The target is a YtkA-like domain-containing protein from Alphaproteobacteria, and the sequence used may be only one domain of it: MELDLSTTRPSSFKKFIVSVNSSLTPIAINKIHSWEIRVKTPDGRPVNDATITIIGGMPMHQHGMPTAPRVTKNLGQGRYLLEGMKFSMTGWWELIVQIDAGSFQDNVTFNLMLR

The binder is a nanobody of 126 residues, which meets its target mainly through three loops, CDR1, CDR2 and CDR3. It started as: EVQLLESGGGLVQAGDSLRLSCAASGRTLSNFSMGWFRQAPGKEREFVAAINWLRDSTYYADSVKGRFTISRDNAKNTVYLQMNSLKPEDTAIYYCAASRSVYYGYLLREEYYQYWGQGTQVTVSS

Structure prediction before any mutation:
């Protein structure tokens, strides 16, 4: 299986360009940490008033993260602080980001391969 | 808020087919995985089938695999359960439910569903 491990991706319906960045590099198993999510329009303008929902899990194991990560702070310029990230085992993880910015709603999935 | 209403239940003979419908109101189902659960008299409610919102992946309890098919029509805000080759042990109240999760490990468990219908009775006689 070829996984797209890009950390910047267009959303499924192309309403947004979304980037993610972990505060923990490399990501250690069972260590709680934060991520930053950046949301832009396709033409590069920041999206400042999004409601963001996070669903993380392992597709091969069909279970989620041991924690419930959520956005805790709007950092401005389309940037959002996501706290409560924790990965319980090595392998393939997904981070599914649902974005609601008023009349535009979309989602995007990021893949992680943790070793 | 999501309101769910099941329909299509009834009394049928073993071997017959029946299609259940679950109509949603209040919100669209496009961001919700949908599940069917059933409760036979004197038994606990059990998982039957689910379809996730992200990829439309479908999941089935072993007892119904190959006989039941879950599907959805987002334009009609409706989820279906096609039940073929019905058996007396399929007799139960069938419940439709909605969840934000996408993973089978959560979708098979009723505590991960936030919205529930009232149920529709299916009775399969010999």
């Amino acid at each position: 299986m070829e996984l797209d491990l890009s950390t910047t991706r267009p959303s499924s319906f192309k309403k947004f360009i979304v980037s993610v960045n972990s505060s923990l590099t490399p990501i250690a198993i069972n260590k709680i940490h934060s991520w930053e999510i950046r949301v832009k329009t396709p033409d590069g303008r920041p999206v400042n008033d999004a409601t963001i929902t996070i669903i993380g899990g392992m597709p091969m194991h069909q279970h989620g993260m041991p924690t419930a990560p959520r956005v805790t702070k709007n950092l401005g310029q389309g940037r959002y602080l996501l706290e409560g990230m924790k990965f319980s085992m090595t392998g393939w993880w997904e981070l599914i980001v649902q974005i609601d910015a008023g009349s535009f709603q979309d989602n995007v999935t990021f893949n992680l391969m943790l070793r | 808020e999501v309101q769910l209403l099941e329909s299509g239940g009834g009394l049928v003979q073993a071997g017959d087919s029946l299609r259940l419908s679950c109509a949603a109101s209040g919100r669209t189902l496009s961001n919700f995985s949908m599940g069917w659960f059933r409760q036979a008299p004197g038994k606990e409610r059990e998982f039957v089938a689910a379809i996730n919102w992200l990829r439309d992946s479908t999941y089935y309890a072993d007892s119904v695999k190959g006989r039941f098919t879950i599907s959805r029509d987002n334009a009609k805000n409706t989820v279906y359960l096609q039940m073929n080759s019905l058996k007396p042990e399929d007799t139960a109240i069938y419940y439709c439910a909605a969840s934000r999760s996408v993973y089978y490990g959560y979708l098979l468990r009723e505590e991960y569903y936030q919205y529930w219908g009232q149920g529709t009775q299916v009775t399969v006689s010999s």

Residues are numbered sequentially along each chain as shown, not by an antibody scheme. Everything here, structures and gains or losses in binding alike, comes from computation, and no experiment has checked it. The starting nanobody could not be placed on the target with confidence, so its contacts cannot be listed residue by residue. What can be described is its chemistry: an arginine-containing CDR2 and a long CDR3 rich in tyrosine. It served as the first baseline, the design against which each edit was compared, and an edit was carried forward only when it was predicted to improve on that baseline.

Trial 1 made the edit R55Y in CDR2, replacing a long, positively charged side chain with a neutral aromatic one. Predicted affinity was lower, so the baseline kept R55. Neither version could be placed reliably, and the contacts therefore offer no explanation. All that can be said is that the edit removed a positive charge.

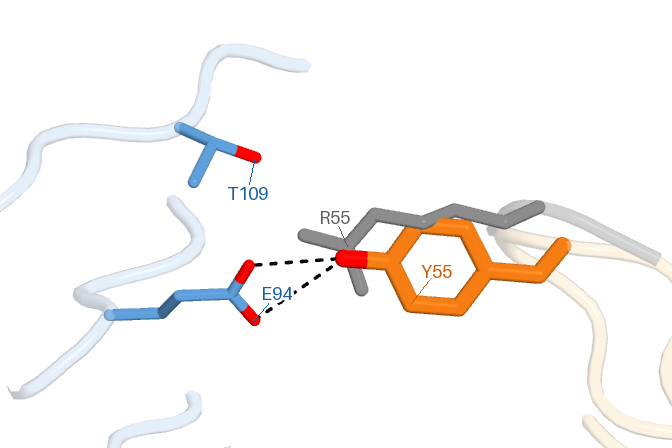
Close-up of R55Y, with the old side chain in gray, the new one in orange and the target's residues, E94 and T109, in blue. The close-ups each come from a single predicted structure, whose polar contacts are dashed; only those that persist from model to model count as bonds in the text.

Trial 2 combined two edits, Y59R in CDR2 and Y106M in CDR3. Together they were predicted to be deleterious, and the baseline stayed as it was. Each edit removed a tyrosine, one in favor of a charged side chain and the other in favor of a flexible, greasy one. With no dependable placement before or after, the loss cannot be assigned to either position.

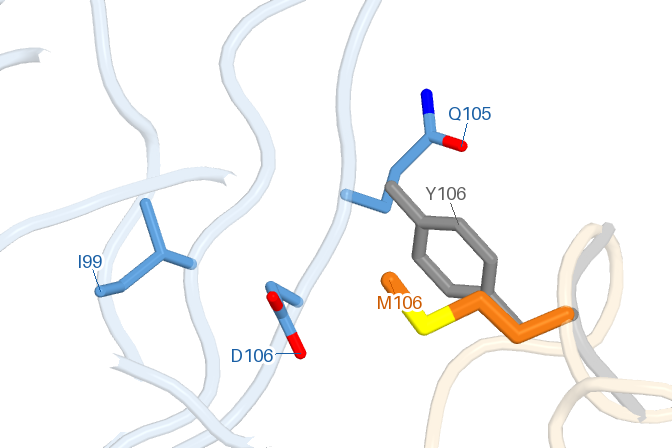
Close-up of Y106M, with the old binder laid onto the new pose, near target residues I99, Q105 and D106.

Trial 3 tested position 59 by itself with Y59I. This too came out behind in the prediction and was not kept. Isoleucine is greasy but has neither the aromatic ring nor the hydroxyl of tyrosine, and losing one or both may have hurt. The contacts could not settle the matter, because the interface was still unresolved.

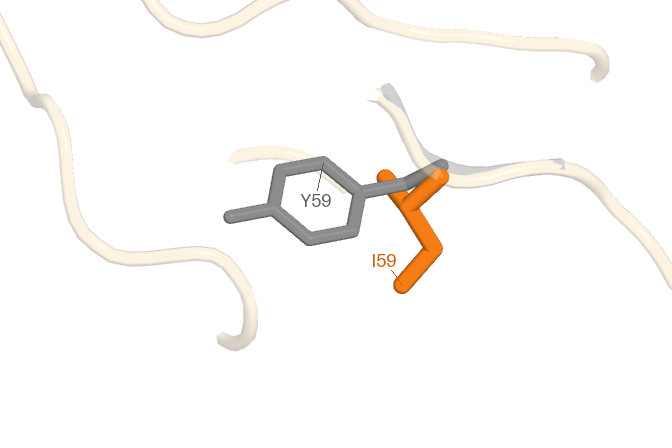
Close-up of Y59I, with the old binder laid onto the new pose and no target residue close enough to be drawn.

Trial 4 turned to CDR3 with Y103F, an edit that keeps the aromatic ring and removes only the hydroxyl. It was predicted to be damaging, and Y103 remained. So small a change suggests that the hydroxyl matters, though no trustworthy contact was available to show what it might be doing.

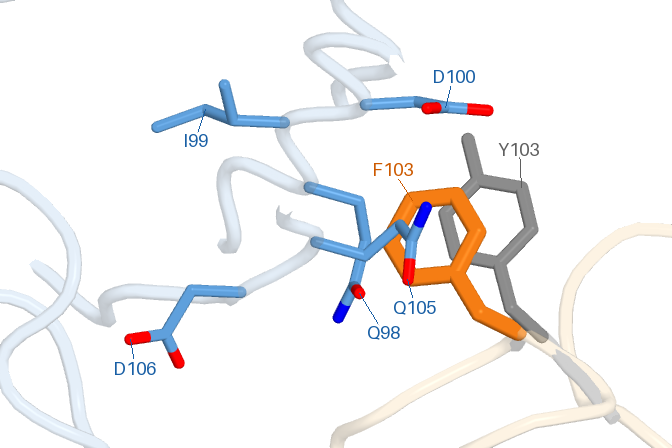
Close-up of Y103F, with the old binder laid onto the new pose, near target residues Q98, I99, D100, Q105 and D106.

Trial 5 made one edit, Y106E, also in CDR3. It scored far above the baseline in the prediction and became the new one. The complex now had a confident modelled arrangement, in which the side chain of E106 hydrogen-bonds to the backbone of the target's G64, a strand residue. A compact, acidic side chain probably suits this spot better than a bulky aromatic one, but the old contacts of Y106 are unknown, so the comparison is incomplete.

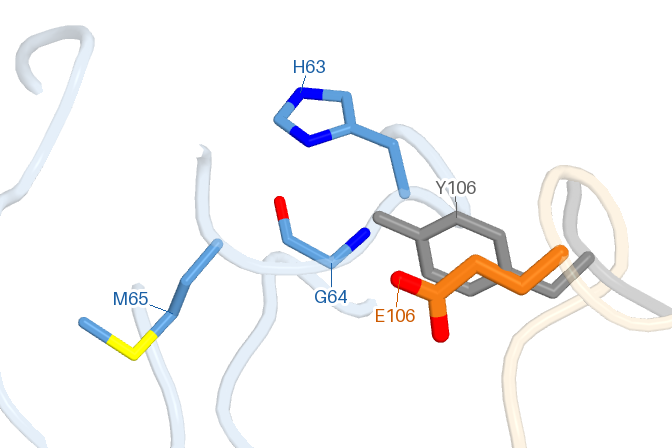
Close-up of Y106E, with target residues H63, G64 and M65.

Trial 6 made the edit N31W in CDR1. It was predicted to be beneficial, by a plain margin, and was carried forward. N31 had offered a hydrogen bond from its own backbone to the target's Q98. W31 instead spread its side chain over Q98, I99, Q105 and D106, and the binder's W53 gained contact with the target's I55. The likely benefit is the large aromatic surface, which covers much more of this strand region than asparagine could.

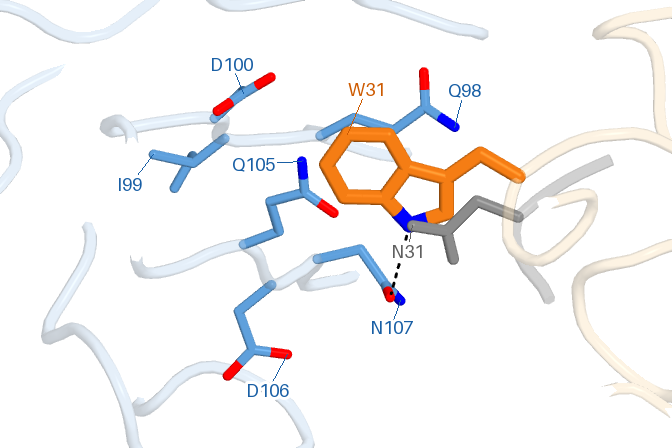
Close-up of N31W, with target residues Q98, I99, D100, Q105, D106 and N107.

Trial 7 returned to CDR2 with R55G, and predicted affinity was far lower. The baseline was unchanged. In it, R55 formed a salt bridge with the target's E94; glycine has no side chain with which to replace it, and the variant had no reliable placement at all. Loss of the positive charge opposite an acidic residue is the probable cause.

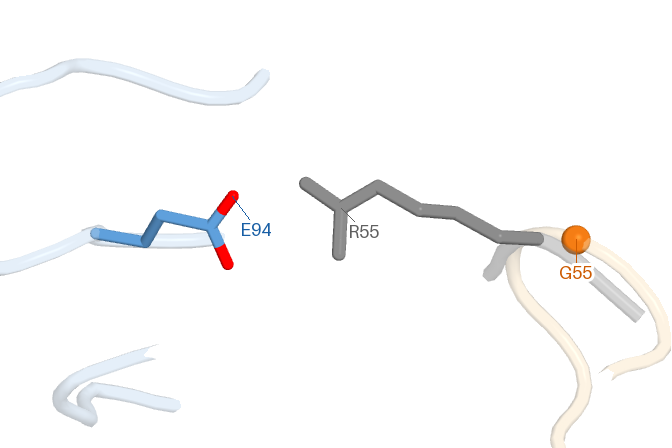
Close-up of R55G, with target residue E94.

Trial 8 made the edit W53I in CDR2. It was predicted to be strongly deleterious, and W53 stayed. The tryptophan had been lying against the target's I55, I96, Q98 and N107, a mix of greasy and polar residues. With isoleucine the model no longer gave a confident interface. Isoleucine is greasy too, so the loss more likely reflects its smaller size and missing aromatic ring.

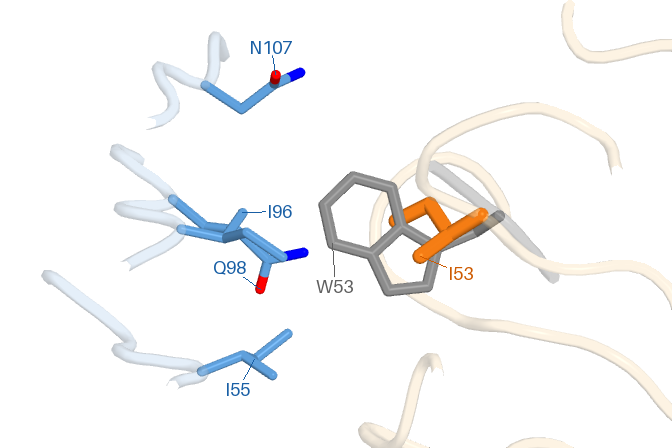
Close-up of W53I, with target residues I55, I96, Q98 and N107.

Trial 9 went back to CDR1 with W31H. The edit came out behind in the prediction and was dropped. H31 did not lack polar contacts: its backbone hydrogen-bonded to Q98, and it formed another hydrogen bond to N107. It still touched Q98, Q105 and D106, but it no longer reached I99, and the binder's W53 lost I55. The smaller ring probably gave up more coverage than the hydrogen bonds returned.

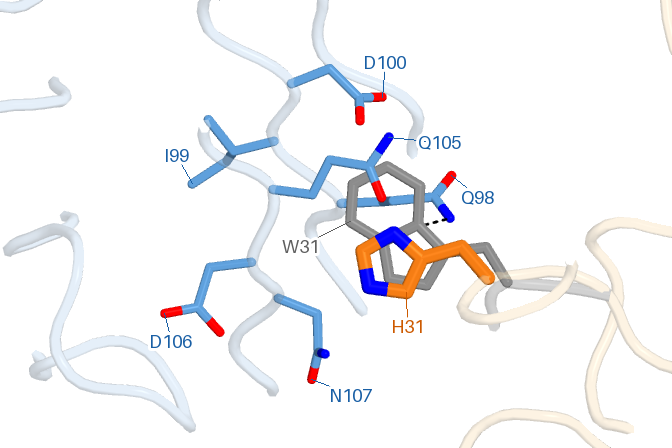
Close-up of W31H, with target residues Q98, I99, D100, Q105, D106 and N107.

Trial 10 tried another aromatic residue at the same position, W31F. Predicted affinity was again lower, and the baseline held. F31 covered Q98, Q105 and D106 and picked up N107, but like histidine it lost I99. An aromatic ring alone therefore seems insufficient here; the size of tryptophan appears to count.

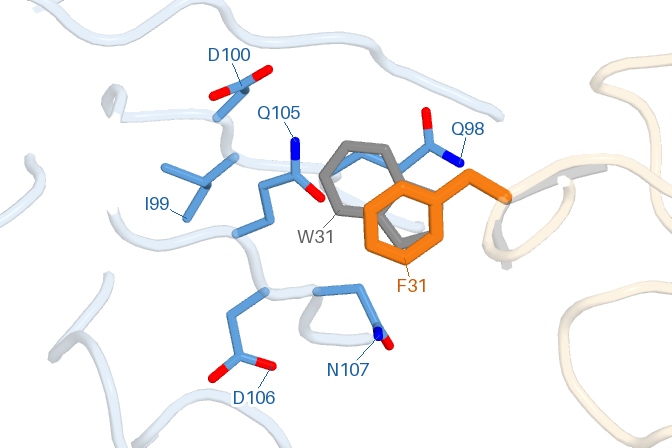
Close-up of W31F, with target residues Q98, I99, D100, Q105, D106 and N107.

Trial 11 made three edits at once: R55N in CDR2, with Y103I and Y104M in CDR3. The set was predicted to be severely damaging and was rejected. In the baseline, R55 held its salt bridge with E94. Y103 nestled among G56, G57, Q62, H63 and G64, with side-chain hydrogen bonds to the backbone of G57 and to E94. Y104 lay against Q62 and hydrogen-bonded to it through its own backbone. None of these contacts could be confirmed in the variant. The edits removed a charge and two aromatic rings, but the trial cannot say how much each one cost.

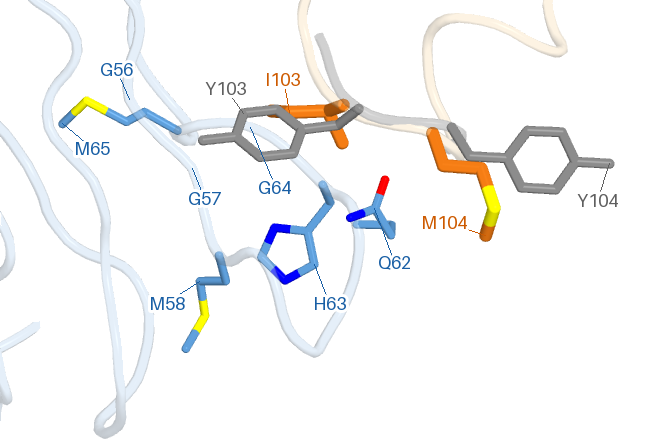
Close-up of Y103I and Y104M, with the variant laid onto the earlier design's pose, near target residues G56, G57, M58, Q62, H63, G64 and M65.

Trial 12 paired N52D in CDR2 with G105F in CDR3. The pair was predicted to be advantageous, and both edits were carried forward. Position 52 had no lasting contact with the target before or after. At position 105, the backbone-to-backbone hydrogen bond with Q62 survived, and the new phenylalanine ring also covered Q62. Elsewhere, the binder's R100 gained T53 while W53 lost I55. The added aromatic surface is a plausible source of the gain, but the two edits were never separated.

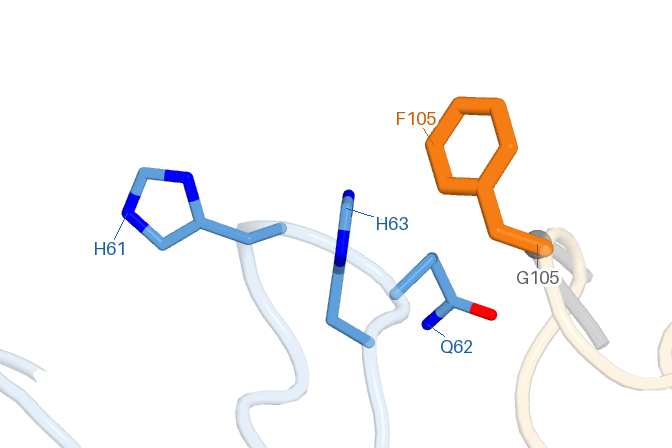
Close-up of G105F, with target residues H61, Q62 and H63.

Trial 13 added a hydroxyl to that new ring with F105Y. It was predicted to be neutral, and F105 was retained. Y105 kept the backbone hydrogen bond and the contact with Q62, and it also touched H63. That extra contact brought no predicted advantage, and the hydroxyl formed no listed hydrogen bond, so the ring itself may be what matters.

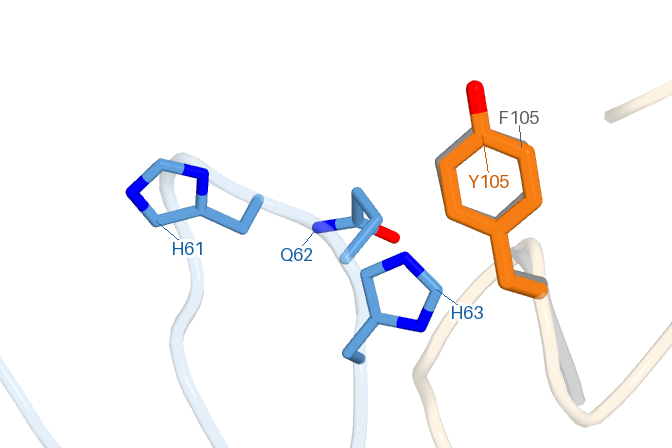
Close-up of F105Y, with target residues H61, Q62 and H63.

Trial 14 combined L29F in CDR1 with W53F and L54H in CDR2. The trio scored above the baseline in the prediction and replaced it. F29, like L29, made no lasting contact. F53 kept only I96 of the residues that W53 had touched. H54 still lay against I96, and it added T109 and a hydrogen bond to E94. There were gains elsewhere: R27 hydrogen-bonded to the backbone of G102, R55 reached P59 and V102 met I96. W31 lost a hydrogen bond to N107, and Y103 lost its packing against E94. The polar histidine beside acidic E94 may have helped, but the credit belongs to the set.

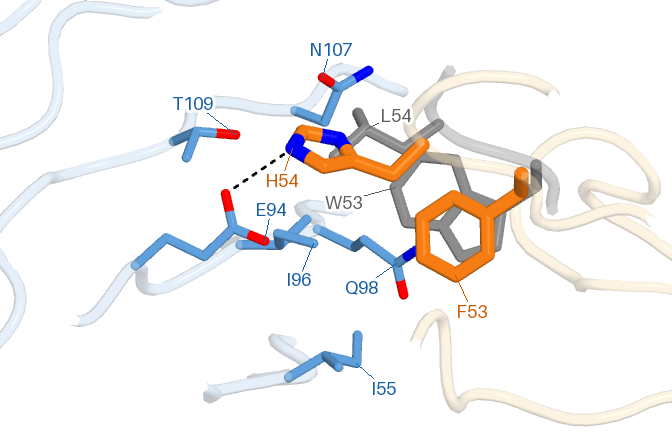
Close-up of W53F and L54H, with target residues I55, E94, I96, Q98, N107 and T109.

Trial 15 repeated F105Y in this new setting. It was again predicted to be tolerated, with essentially no change, and the baseline kept F105. Both side chains covered Q62, and the backbone-to-backbone hydrogen bond with Q62 was present in both. The result agrees with the earlier test: either aromatic residue appears to serve at this position.

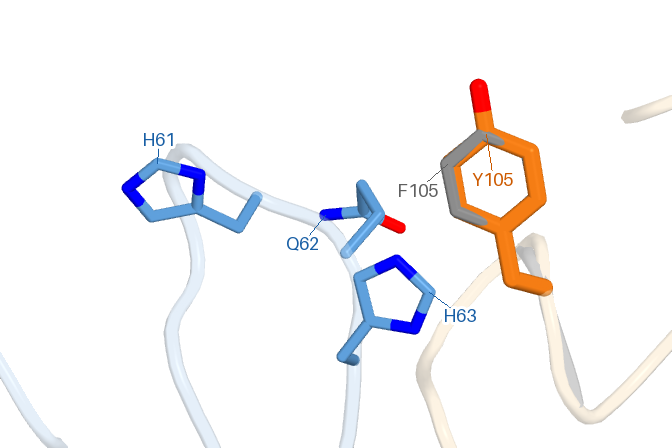
Close-up of F105Y, with target residues H61, Q62 and H63.

Trial 16 repeated Y103F, now with a confident interface to examine. Predicted affinity was far lower, and Y103 stayed. F103 still sat against G56, G57, Q62, H63 and G64, and even added I55. What disappeared were the side-chain hydrogen bonds to the backbone of G57 and to E94, along with the contact between the binder's R55 and P59. Since the packing was largely preserved, the missing hydroxyl is the likeliest reason for the loss.

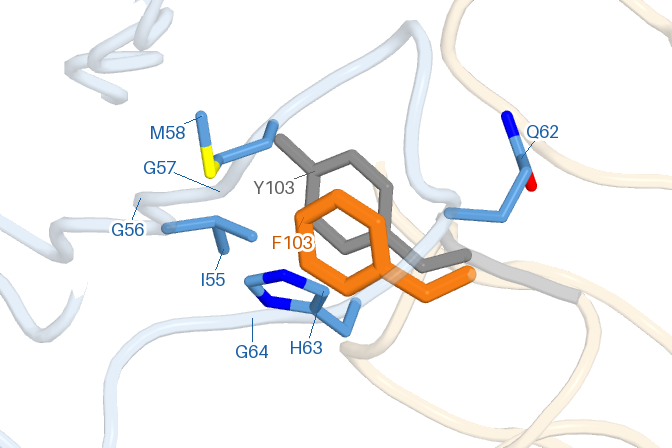
Close-up of Y103F, with target residues I55, G56, G57, M58, Q62, H63 and G64.

Trial 17 combined R27I in CDR1, R55K in CDR2 and Y103F in CDR3. Together they were predicted to be highly deleterious, and none was kept. R27 had formed a salt bridge with D100 and a hydrogen bond to the backbone of G102; I27 made no lasting contact. K55 preserved the salt bridge with E94 but lost P59. F103 again lacked both hydrogen bonds. F53 gained I55, while hydrogen bonds made by Y59, F105 and E106 were lost. Y103F alone had already been very costly against this same baseline, so the added harm from the other two edits, if any, remains unknown.

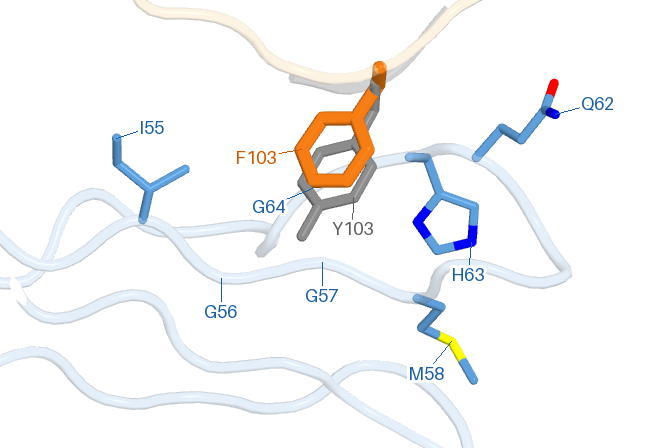
Close-up of Y103F, with target residues I55, G56, G57, M58, Q62, H63 and G64.

The best design overall was therefore the one that emerged from trial 14, carrying L29F, N31W, N52D, W53F, L54H, G105F and Y106E. Its predicted affinity is far higher than that of the starting nanobody, and its modelled interface is confident: EVQLLESGGGLVQAGDSLRLSCAASGRTFSWFSMGWFRQAPGKEREFVAAIDFHRDSTYYADSVKGRFTISRDNAKNTVYLQMNSLKPEDTAIYYCAASRSVYYFELLREEYYQYWGQGTQVTVSS

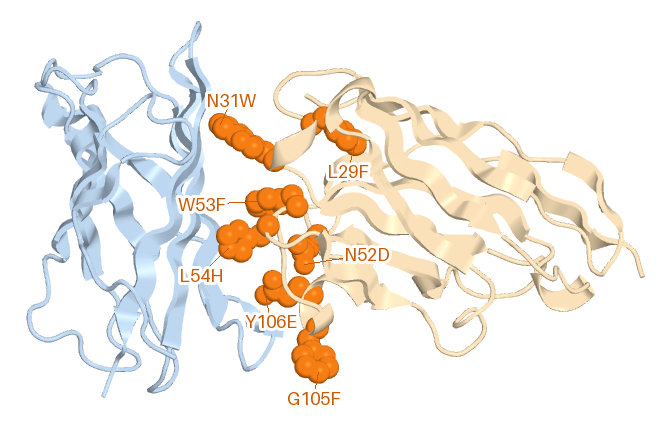
The whole final complex, with the target in pale blue, the binder in pale orange and the side chains that differ from the start shown as orange spheres.

The predictions favor a binder that combines broad aromatic contact with a few well-placed polar and charged groups. In CDR1, position 31 favors tryptophan, which covers the target around Q98, I99, Q105 and D106; asparagine, histidine and phenylalanine all ranked lower. R27 offers a positive charge to D100, though its replacement was tested only alongside other edits.

In CDR2, position 55 favors arginine facing E94. Tyrosine and glycine were each predicted to be worse, while asparagine and lysine failed only within sets, so lysine itself remains an open question. Position 53 seems to want an aromatic side chain near I96: isoleucine did badly, and phenylalanine was accepted as part of a successful trio. That trio also introduced H54, whose hydrogen bond to E94 is promising but not separately proven. Tyrosine is the best choice seen at position 59, where it hydrogen-bonds to Q62 in the final model.

In CDR3, Y103 needs both its ring, set among G56, G57, Q62, H63 and G64, and its hydroxyl. Position 106 favors glutamate, which reaches the backbone of G64, over the original tyrosine. Position 105 accepts phenylalanine or tyrosine against Q62, although the gain over glycine came together with N52D. Y104 also meets Q62, but its own importance was never isolated.

The predictions advise against removing the positive charge at 55, trimming the hydroxyl from Y103, shrinking the side chain at 31 or putting an aliphatic residue at 53. They also suggest that keeping a contact is not enough: F103 still filled its pocket of neighbors, yet without its hydrogen bonds the design was predicted to bind much more weakly.